# Virion morphogenesis protein and a 72-residue minibinder: the interface, replacement by replacement

The target is a virion morphogenesis protein.

Target sequence: MINLSIETNDALKQVEVLFDELDSALDVDEILDDAATTLLSRTIRRFRAQTTPDGQSWKVSKSAQIRMSGGYTWSNGKKVTGGHTLYATGKLFQSFNIIDGGKGERRIVNTAPYAIYLNYQNNGQWQFLGAGEQDIQLMVNLVNARIEQALR

Starting binder: MLEYEISLNLKGPGDLKFRPYLPSDDELKKVAKHLKALKKNKDDDDDIDADDDFDKEKFKKSLEKFFKKNKR

In silico complex, binder last:
Amino acid sequence: MINLSIETNDALKQVEVLFDELDSALDVDEILDDAATTLLSRTIRRFRAQTTPDGQSWKVSKSAQIRMSGGYTWSNGKKVTGGHTLYATGKLFQSFNIIDGGKGERRIVNTAPYAIYLNYQNNGQWQFLGAGEQDIQLMVNLVNARIEQALR
Amino acid sequence: MLEYEISLNLKGPGDLKFRPYLPSDDELKKVAKHLKALKKNKDDDDDIDADDDFDKEKFKKSLEKFFKKNKR
Repeated sequence: MINLSIETNDALKQVEVLFDELDSALDVDEILDDAATTLLSRTIRRFRAQTTPDGQSWKVSKSAQIRMSGGYTWSNGKKVTGGHTLYATGKLFQSFNIIDGGKGERRIVNTAPYAIYLNYQNNGQWQFLGAGEQDIQLMVNLVNARIEQALR
Repeated sequence: MLEYEISLNLKGPGDLKFRPYLPSDDELKKVAKHLKALKKNKDDDDDIDADDDFDKEKFKKSLEKFFKKNKR
């Protein structure tokens, strides 16, 4: 089993310098709530814009082309039309959430059973969940702003 | 379930981490089951788009590219 961790050096360096005074002055849970809410909001926007966390446009899927050009009928007799790539019923889009991971942790999740496949298939051509460079910089800026505020 | 962790530790060396979770074998089996159901009888609760039939080895290669930085 393979685990992957992504770290930012800039936030680590700043936090180390200030540990002695900030541990009692900073609300880690509040910072994490802001970060998770921000990343979720950006994830939802990218899903609607059909872009990856790195800013690449999604390829329009064959299924979405069919839905936009006349639709198709599911096995239960319902006709499915419109939407866009990864959006026929909206169940995937509606499955984003934030889970409290406890001890200095929040998790942004998509609870659809197939979300893992869609997120990573074909080298992430339709990736919707992740932390791009802009997301990481925004989180570093958020932490730095809270540190500067505590120093004032 | 697709999960992306955000963690912040202000003690010791301190770190800010963004970490995806690698799917378990059970989660991969559930994905394969859903994709088989789609091929046999399309379910109306799914937003599954796929340009090609599910290919387990192709998907494993895609996963490896996202998780090839080893974390053990």

Everything said here about structure or binding comes from computational prediction; nothing has been measured.

## Strand 1, the helices and the acidic loop

The first mutant carries Leu8 to Phe and Phe59 to Ile. Its predicted affinity for the target is lower than the parent's. In the parent, Leu8 sits in the binder's first strand, against target Val28, Ile31 and Leu32, and its backbone pairs with target Gly104. Phe59, in the second helix, covers target Ile116, Tyr117, Tyr120 and Gln121. The mutant has no clearly predicted placement, so its new contacts can't be read. Ile lacks the ring that Phe59 lays against the two tyrosines, which may be part of the cost, but the two replacements can't be separated. The parent stays.

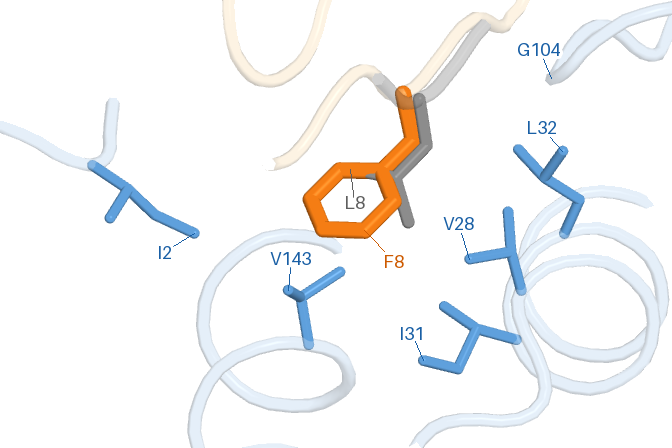
Close-up of binder Leu8 to Phe, with the old side chain gray, the new one orange and target residues, among them Val28, Ile31 and Leu32, in blue. Dashes in these pictures mark polar contacts in a single prediction; some don't hold up in repeat predictions, and the text doesn't count them.

Two changes are made to the binder: Glu27 to Asp in the first helix and Asp52 to Leu in the acidic loop. The predicted outcome for binding is an improvement. Neither parent residue has a steady contact with the target. Asp27 now touches target Ile116, while Leu52 still reaches nothing. Nearby, binder Asp43 gains hydrogen bonds to target Ser75 and to the backbone of Asn76, while Asp44 lets go of target Trp74 and Asp51 of target Lys62. Removing one negative charge from a crowded acidic loop may ease repulsion within the binder. Both replacements are carried forward.

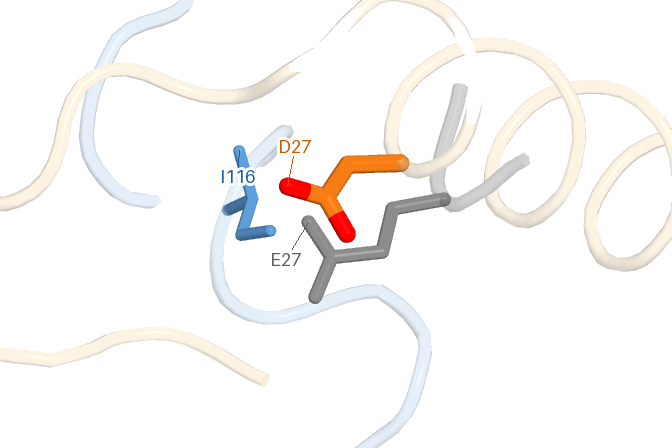
Close-up of binder Glu27 to Asp, with target Ile116.

The predicted outcome of Leu2 to Asn with Asp51 to Arg is a large loss of binding to the target. Leu2, in strand 1, lies among target Asn110, Ala115, Ile116, Asn119, Tyr120, Phe128 and Leu129. Asn2 keeps the backbone pairing with target Asn110 but loses side-chain contact with that residue, Tyr120 and Phe128. In the loop, Arg51 no longer makes the backbone hydrogen bond that Asp51 made to target Tyr117. A polar side chain probably suits the largely nonpolar surroundings of position 2 poorly, though Arg51 may share the blame. The parent is kept.

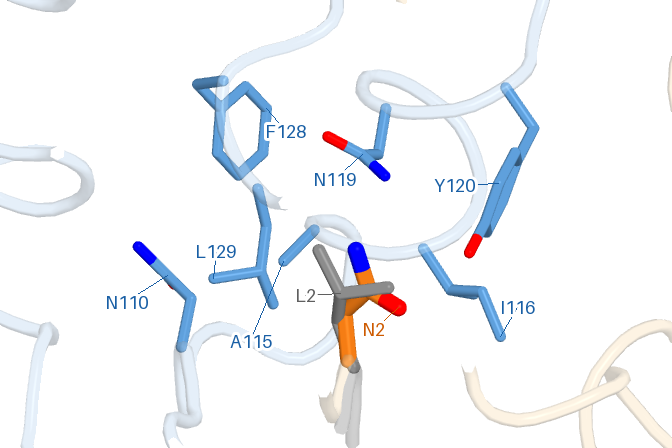
Close-up of binder Leu2 to Asn, with target residues including Ala115, Ile116, Tyr120 and Phe128.

For the mutant with Pro13 to Leu and Phe67 to Tyr, predicted affinity is lower than the parent's. Pro13, in a loop, has only a marginal contact with target Lys13; Leu13 reaches target Glu16 and Phe19 instead. Phe67, in helix 2, rests against target Tyr120, and Tyr67 loses that contact. The added hydroxyl makes the side chain more polar, which may weaken its hold on a nonpolar surface. Binder Lys69 gains a salt bridge with target Asp54, yet the pair is still predicted to bind less well, and neither replacement is kept.

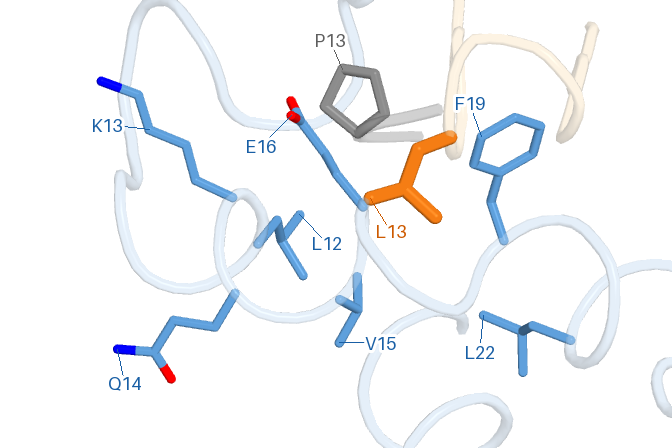
Close-up of binder Pro13 to Leu, with target residues including Lys13, Glu16 and Phe19.

## Strand 1 beside target Glu105 and Arg107

Two changes are made to the binder's first strand: Leu2 to Ala and Glu5 to Thr. The predicted outcome for binding is an improvement. Ala2 keeps its backbone pairing with target Asn110 and still touches Ala115 and Ile116, but gives up the wider set of contacts that Leu2 had. Glu5 sat close to target Glu105, two like charges together; Thr5 packs against both Glu105 and Arg107. Relief of that repulsion is a reasonable explanation, whereas the shrunken contacts at position 2 explain no gain. Met1 also picks up a backbone pairing with target Ala112. The mutant becomes the parent.

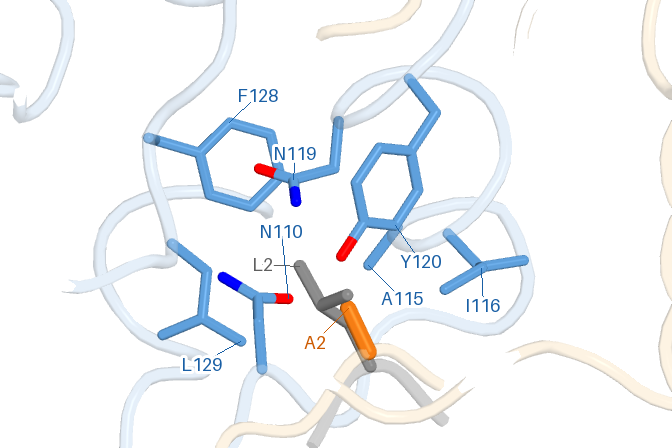
Close-up of binder Leu2 to Ala, with target residues including Asn110, Ala115 and Ile116.

The predicted outcome of Thr5 to Arg with Ala50 to Met is a loss of binding to the target. Thr5 touches target Glu105 and Arg107; Arg5 keeps only the first and brings its positive charge close to the second. Ala50, in the acidic loop, rests on target Tyr117, and the longer Met50 makes no steady contact. Repulsion between Arg5 and target Arg107 probably contributes, but the lost loop contact could too. Thr5 and Ala50 remain.

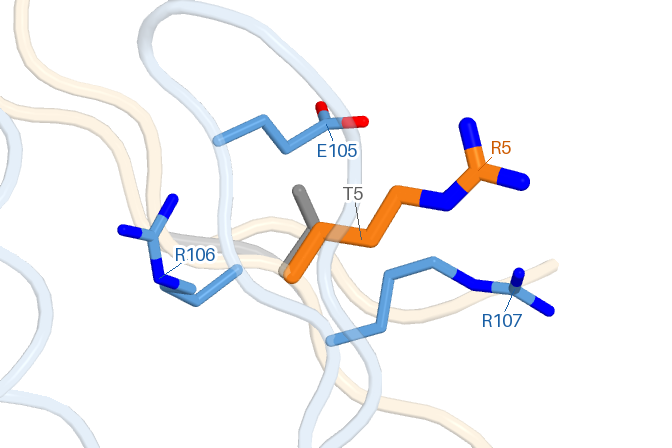
Close-up of binder Thr5 to Arg, with target Glu105, Arg106 and Arg107.

For the mutant with Ile6 to Leu and Leu35 to Trp, predicted affinity is lower than the parent's. Ile6, in strand 1, packs against target Leu32, Ala35, Ala36, Ile108 and Met139. Leu6 keeps the first three and the backbone pairing with target Arg106, but loses Ile108 and Met139. Trp35, in helix 1, adds target Tyr114 to the Tyr117 contact that Leu35 already had. Leu and Ile are equally greasy but branch differently, so shape may be what matters at position 6. The parent stands.

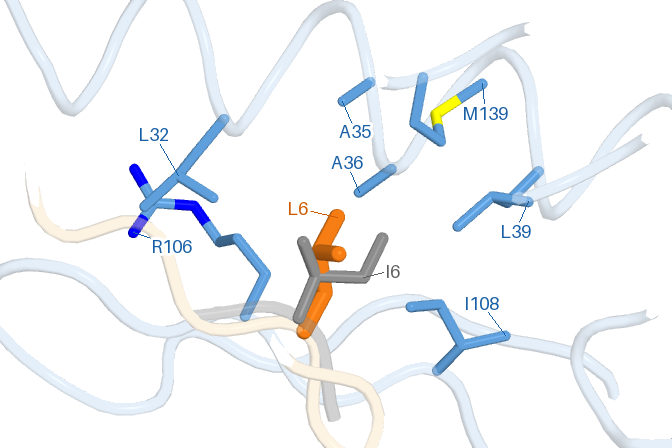
Close-up of binder Ile6 to Leu, with target residues including Leu32, Ala35, Ile108 and Met139.

## The acidic loop and strand 1

Two changes are made to the binder: Leu10 to Glu and Asp47 to Asn. The predicted outcome for binding is a steep decline. Leu10, in the loop after strand 1, nestles against target Leu26 and Val28. Asp47, in the acidic loop, packs against target Leu86, Tyr87, Thr89, Gly90 and Leu92, and its side chain hydrogen-bonds to Thr89 and to the backbone from Ala88 through Leu92. The mutant has no clear predicted pose in which to trace these contacts. A charge placed against two greasy side chains is a likely penalty, but the change at Asp47 may matter as much. Both parent residues are retained.

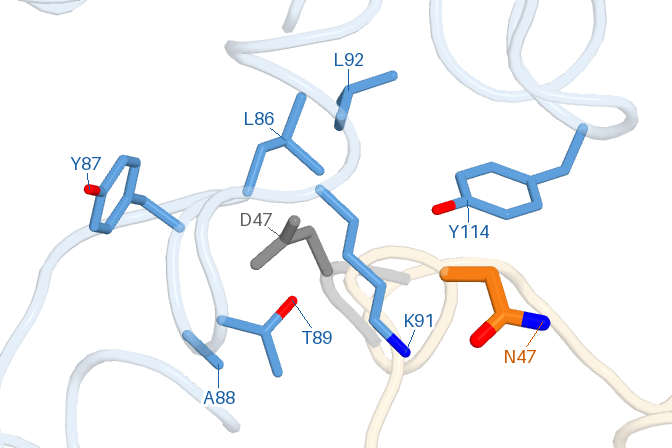
Close-up of binder Asp47 to Asn, laid onto the earlier design's pose, with target residues including Ala88, Thr89, Lys91 and Leu92.

The predicted outcome of Leu8 to Phe with Asp46 to Met is a large loss of binding to the target. This time the binder's position is modelled clearly. Phe8 keeps target Val28 and Leu32 and the backbone pairing with Gly104, gains Val143 and loses Ile31. Met46 swaps marginal loop contacts for packing against target Trp74, Val80 and Thr89. Neighboring Leu10 slips off target Val28, and Ser7 loses its hydrogen bond to Glu105. The bulkier ring at position 8 may crowd the site, although Met46 could also contribute. The parent is unchanged.

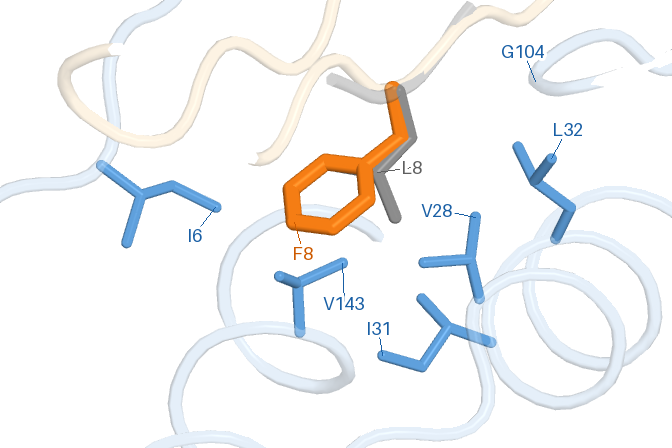
Close-up of binder Leu8 to Phe, with target residues including Val28, Ile31, Leu32 and Val143.

For the mutant with Thr5 to Gln and Pro23 to Tyr, predicted affinity is lower than the parent's. Gln5 has only glancing contact with target Glu105, Arg106 and Arg107, where Thr5 packs against Glu105 and Arg107. Tyr23, in a loop, keeps Pro23's contact with target Ile116 and adds Tyr120. Binder Ser7 and Arg19 both lose their polar links to target Glu105. Gln is uncharged, so if position 5 is at fault, its extra length is the likelier problem. The parent carries on.

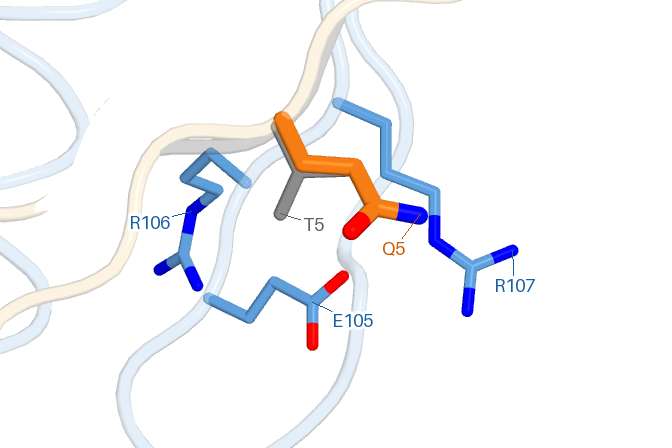
Close-up of binder Thr5 to Gln, with target Glu105, Arg106 and Arg107.

## Strand 2, the acidic loop and helix 2

Two changes are made to the binder: Leu16 to Asp in strand 2 and Lys58 to Glu in helix 2. The predicted outcome for binding is a steep decline. Leu16 packs against target Val140 and Val143; Asp16 has no steady contact. Lys58 only grazes target Asn122, and Glu58 misses it. Binder Ser62 also loses hydrogen bonds to the backbone of target Tyr120 and Asn122. Charge in place of a greasy side chain is a probable cause, since valines offer an acid nothing to pair with. The parent is retained.

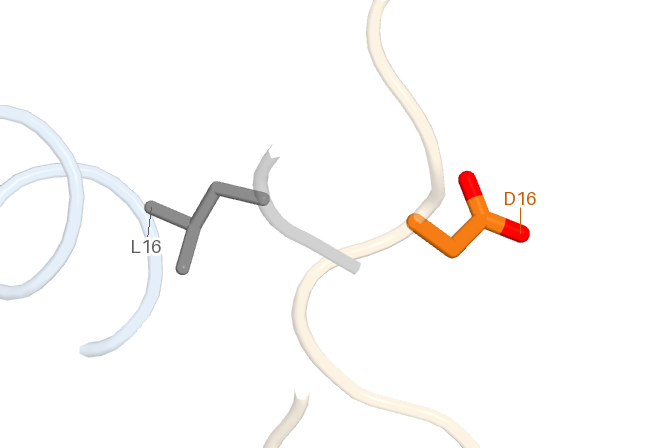
Close-up of binder Leu16 to Asp, with the old binder laid onto the new pose and no target residue close enough to be drawn.

The predicted outcome of Glu3 to Gln with Asp47 to Glu is a large loss of binding to the target. Gln3, in strand 1, keeps Glu3's contact with target Val109. Glu47 holds on to target Leu86 and gains Tyr114, but the hydrogen bonds of Asp47 to Thr89 and the backbone from Ala88 to Leu92 vanish. Asp46 recovers only two of the backbone bonds. Glu has the same charge as Asp, so its extra length is the likely difficulty. Asp47 and Glu3 stay.

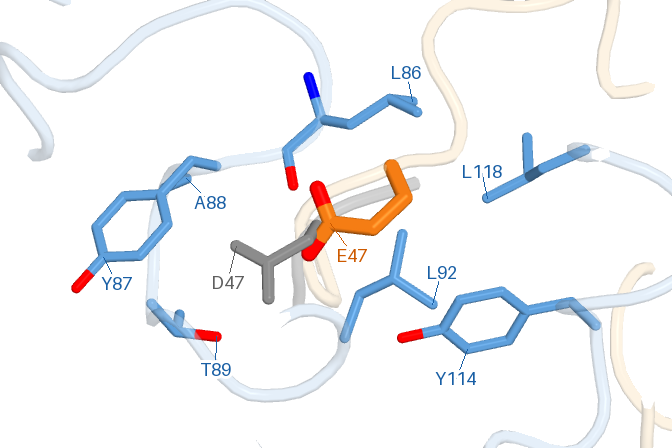
Close-up of binder Asp47 to Glu, with target residues including Leu86, Ala88, Thr89 and Tyr114.

For the mutant with Pro13 to Ile and Phe66 to Lys, predicted affinity is lower than the parent's. Position 13 has no steady target contact with either side chain. Phe66, in helix 2, packs against target Tyr120, Gly124 and Gln127, while Lys66 keeps only Tyr120. Losing the aromatic ring probably costs packing here, though the pairing with Ile13 leaves some doubt. The parent remains.

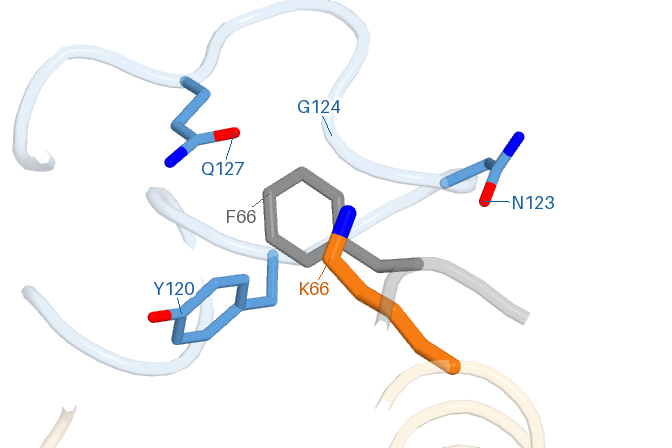
Close-up of binder Phe66 to Lys, with target Tyr120, Asn123, Gly124 and Gln127.

Two changes are made to the binder: Phe18 to Pro in strand 2 and Asp45 to Glu in the acidic loop. The predicted outcome for binding is a steep decline. Phe18 packs against target Ile136 and Met139; Pro18 keeps Ile136, loses Met139 and touches Thr8. Glu45 still rests on target Trp74 and adds a hydrogen bond to Asn76. Proline fits poorly into strands, which may explain much of the damage. Neither replacement is adopted.

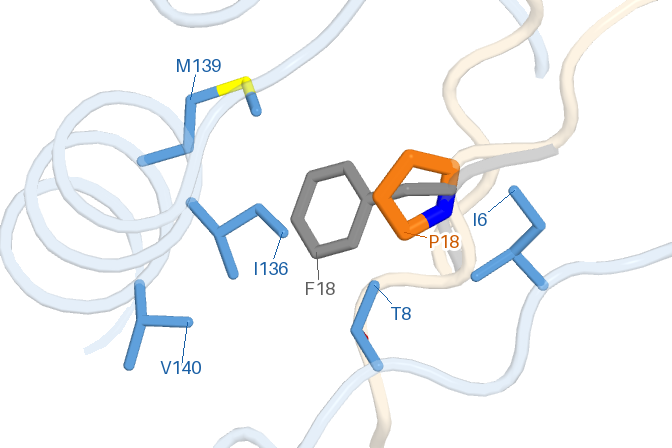
Close-up of binder Phe18 to Pro, with target residues including Thr8, Ile136 and Met139.

## Strand 1 and the helices

The predicted outcome of Thr5 to Glu with Phe59 to Val is a large loss of binding to the target. In the parent, Thr5 packs against target Glu105 and Arg107, and Phe59 against Tyr117, Tyr120 and Gln121. No clear pose is predicted for the mutant, so the new contacts are unknown. Glu5 would again set a negative charge near target Glu105, a plausible cost, but the loss of the ring at position 59 can't be ruled out. The parent holds.

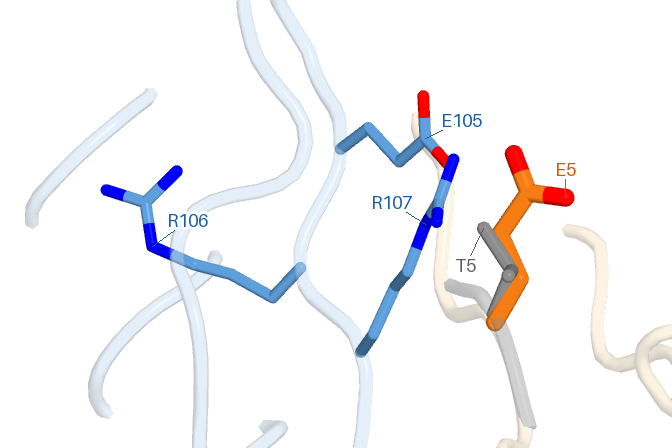
Close-up of binder Thr5 to Glu, with target Glu105, Arg106 and Arg107.

For the mutant with Tyr4 to Leu and His34 to Tyr, predicted affinity is higher than the parent's. Leu4, in strand 1, keeps the backbone pairing with target Ile108 and the packing on Leu129, Gly130 and Ala131, giving up only Leu39. Tyr34, in helix 1, touches target Pro113 and Tyr114 just as His34 did. Elsewhere, Glu3 gains target Arg107, Leu8 gains Val143 and Leu16 gains Met139, but Ile6 loses Ala35 and Met139. These mixed changes don't clearly explain the gain. Both replacements enter the parent.

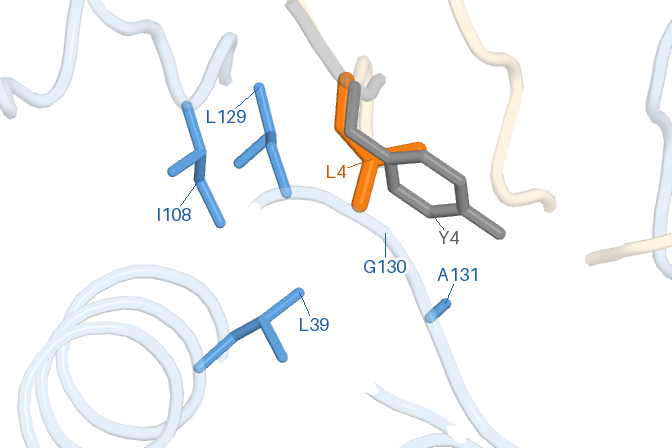
Close-up of binder Tyr4 to Leu, with target Leu39, Ile108, Leu129, Gly130 and Ala131.

Two changes are made to the binder: Glu3 to Pro in strand 1 and Leu63 to Phe in helix 2. The predicted outcome for binding is a decline. Glu3 packs against target Arg107 and Val109 and forms a salt bridge with Arg107; Pro3 touches only Thr111. Phe63 stays on target Tyr120, as Leu63 did. The whole pose shifts, and Met1 loses its backbone pairing with target Ala112. Losing the negative charge opposite Arg107 is a likely contributor. The parent is kept.

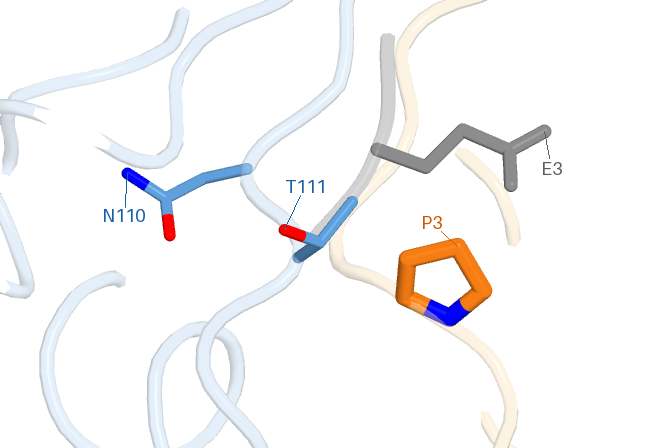
Close-up of binder Glu3 to Pro, with the old binder laid onto the new pose and target Asn110 and Thr111 drawn.

## The complete interface

The best design combines Ala2, Leu4, Thr5, Asp27, Tyr34 and Leu52, and is predicted to bind far better than the starting binder.

Final binder: MAELTISLNLKGPGDLKFRPYLPSDDDLKKVAKYLKALKKNKDDDDDIDADLDFDKEKFKKSLEKFFKKNKR

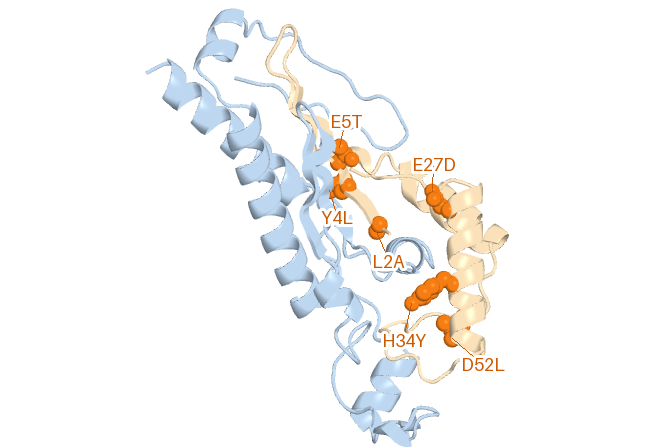
The whole final complex, with the target pale blue, the binder pale orange and the side chains that differ from the start shown as orange spheres.

## What this target wants from a binder

Every mutant carried two replacements, so these lessons are what the predictions favor, not proven rules.

Strand 1 pairs its backbone with the target's strand from Gly104 to Asn110, and its side chains need to fit closely. The predictions favor Leu at position 8, where Phe does poorly with two different partners, and Ile at position 6. Position 5 favors compact, uncharged Thr over Glu, Arg or Gln. Small Ala at position 2 fares better than Leu, while Asn fares badly. Glu3 is worth keeping opposite target Arg107.

Leu10, Leu16 and Phe18 should stay nonpolar against the target's greasy helices. In the acidic loop, Asp47 appears to need both its charge and its short length, since neither Asn nor Glu is tolerated in the pairs tried. On helix 2, aromatic side chains at positions 59 and 66 suit the surface around target Tyr120.

Best avoided are charges facing greasy patches, like charges beside target Glu105 or Arg107, and proline within the strands.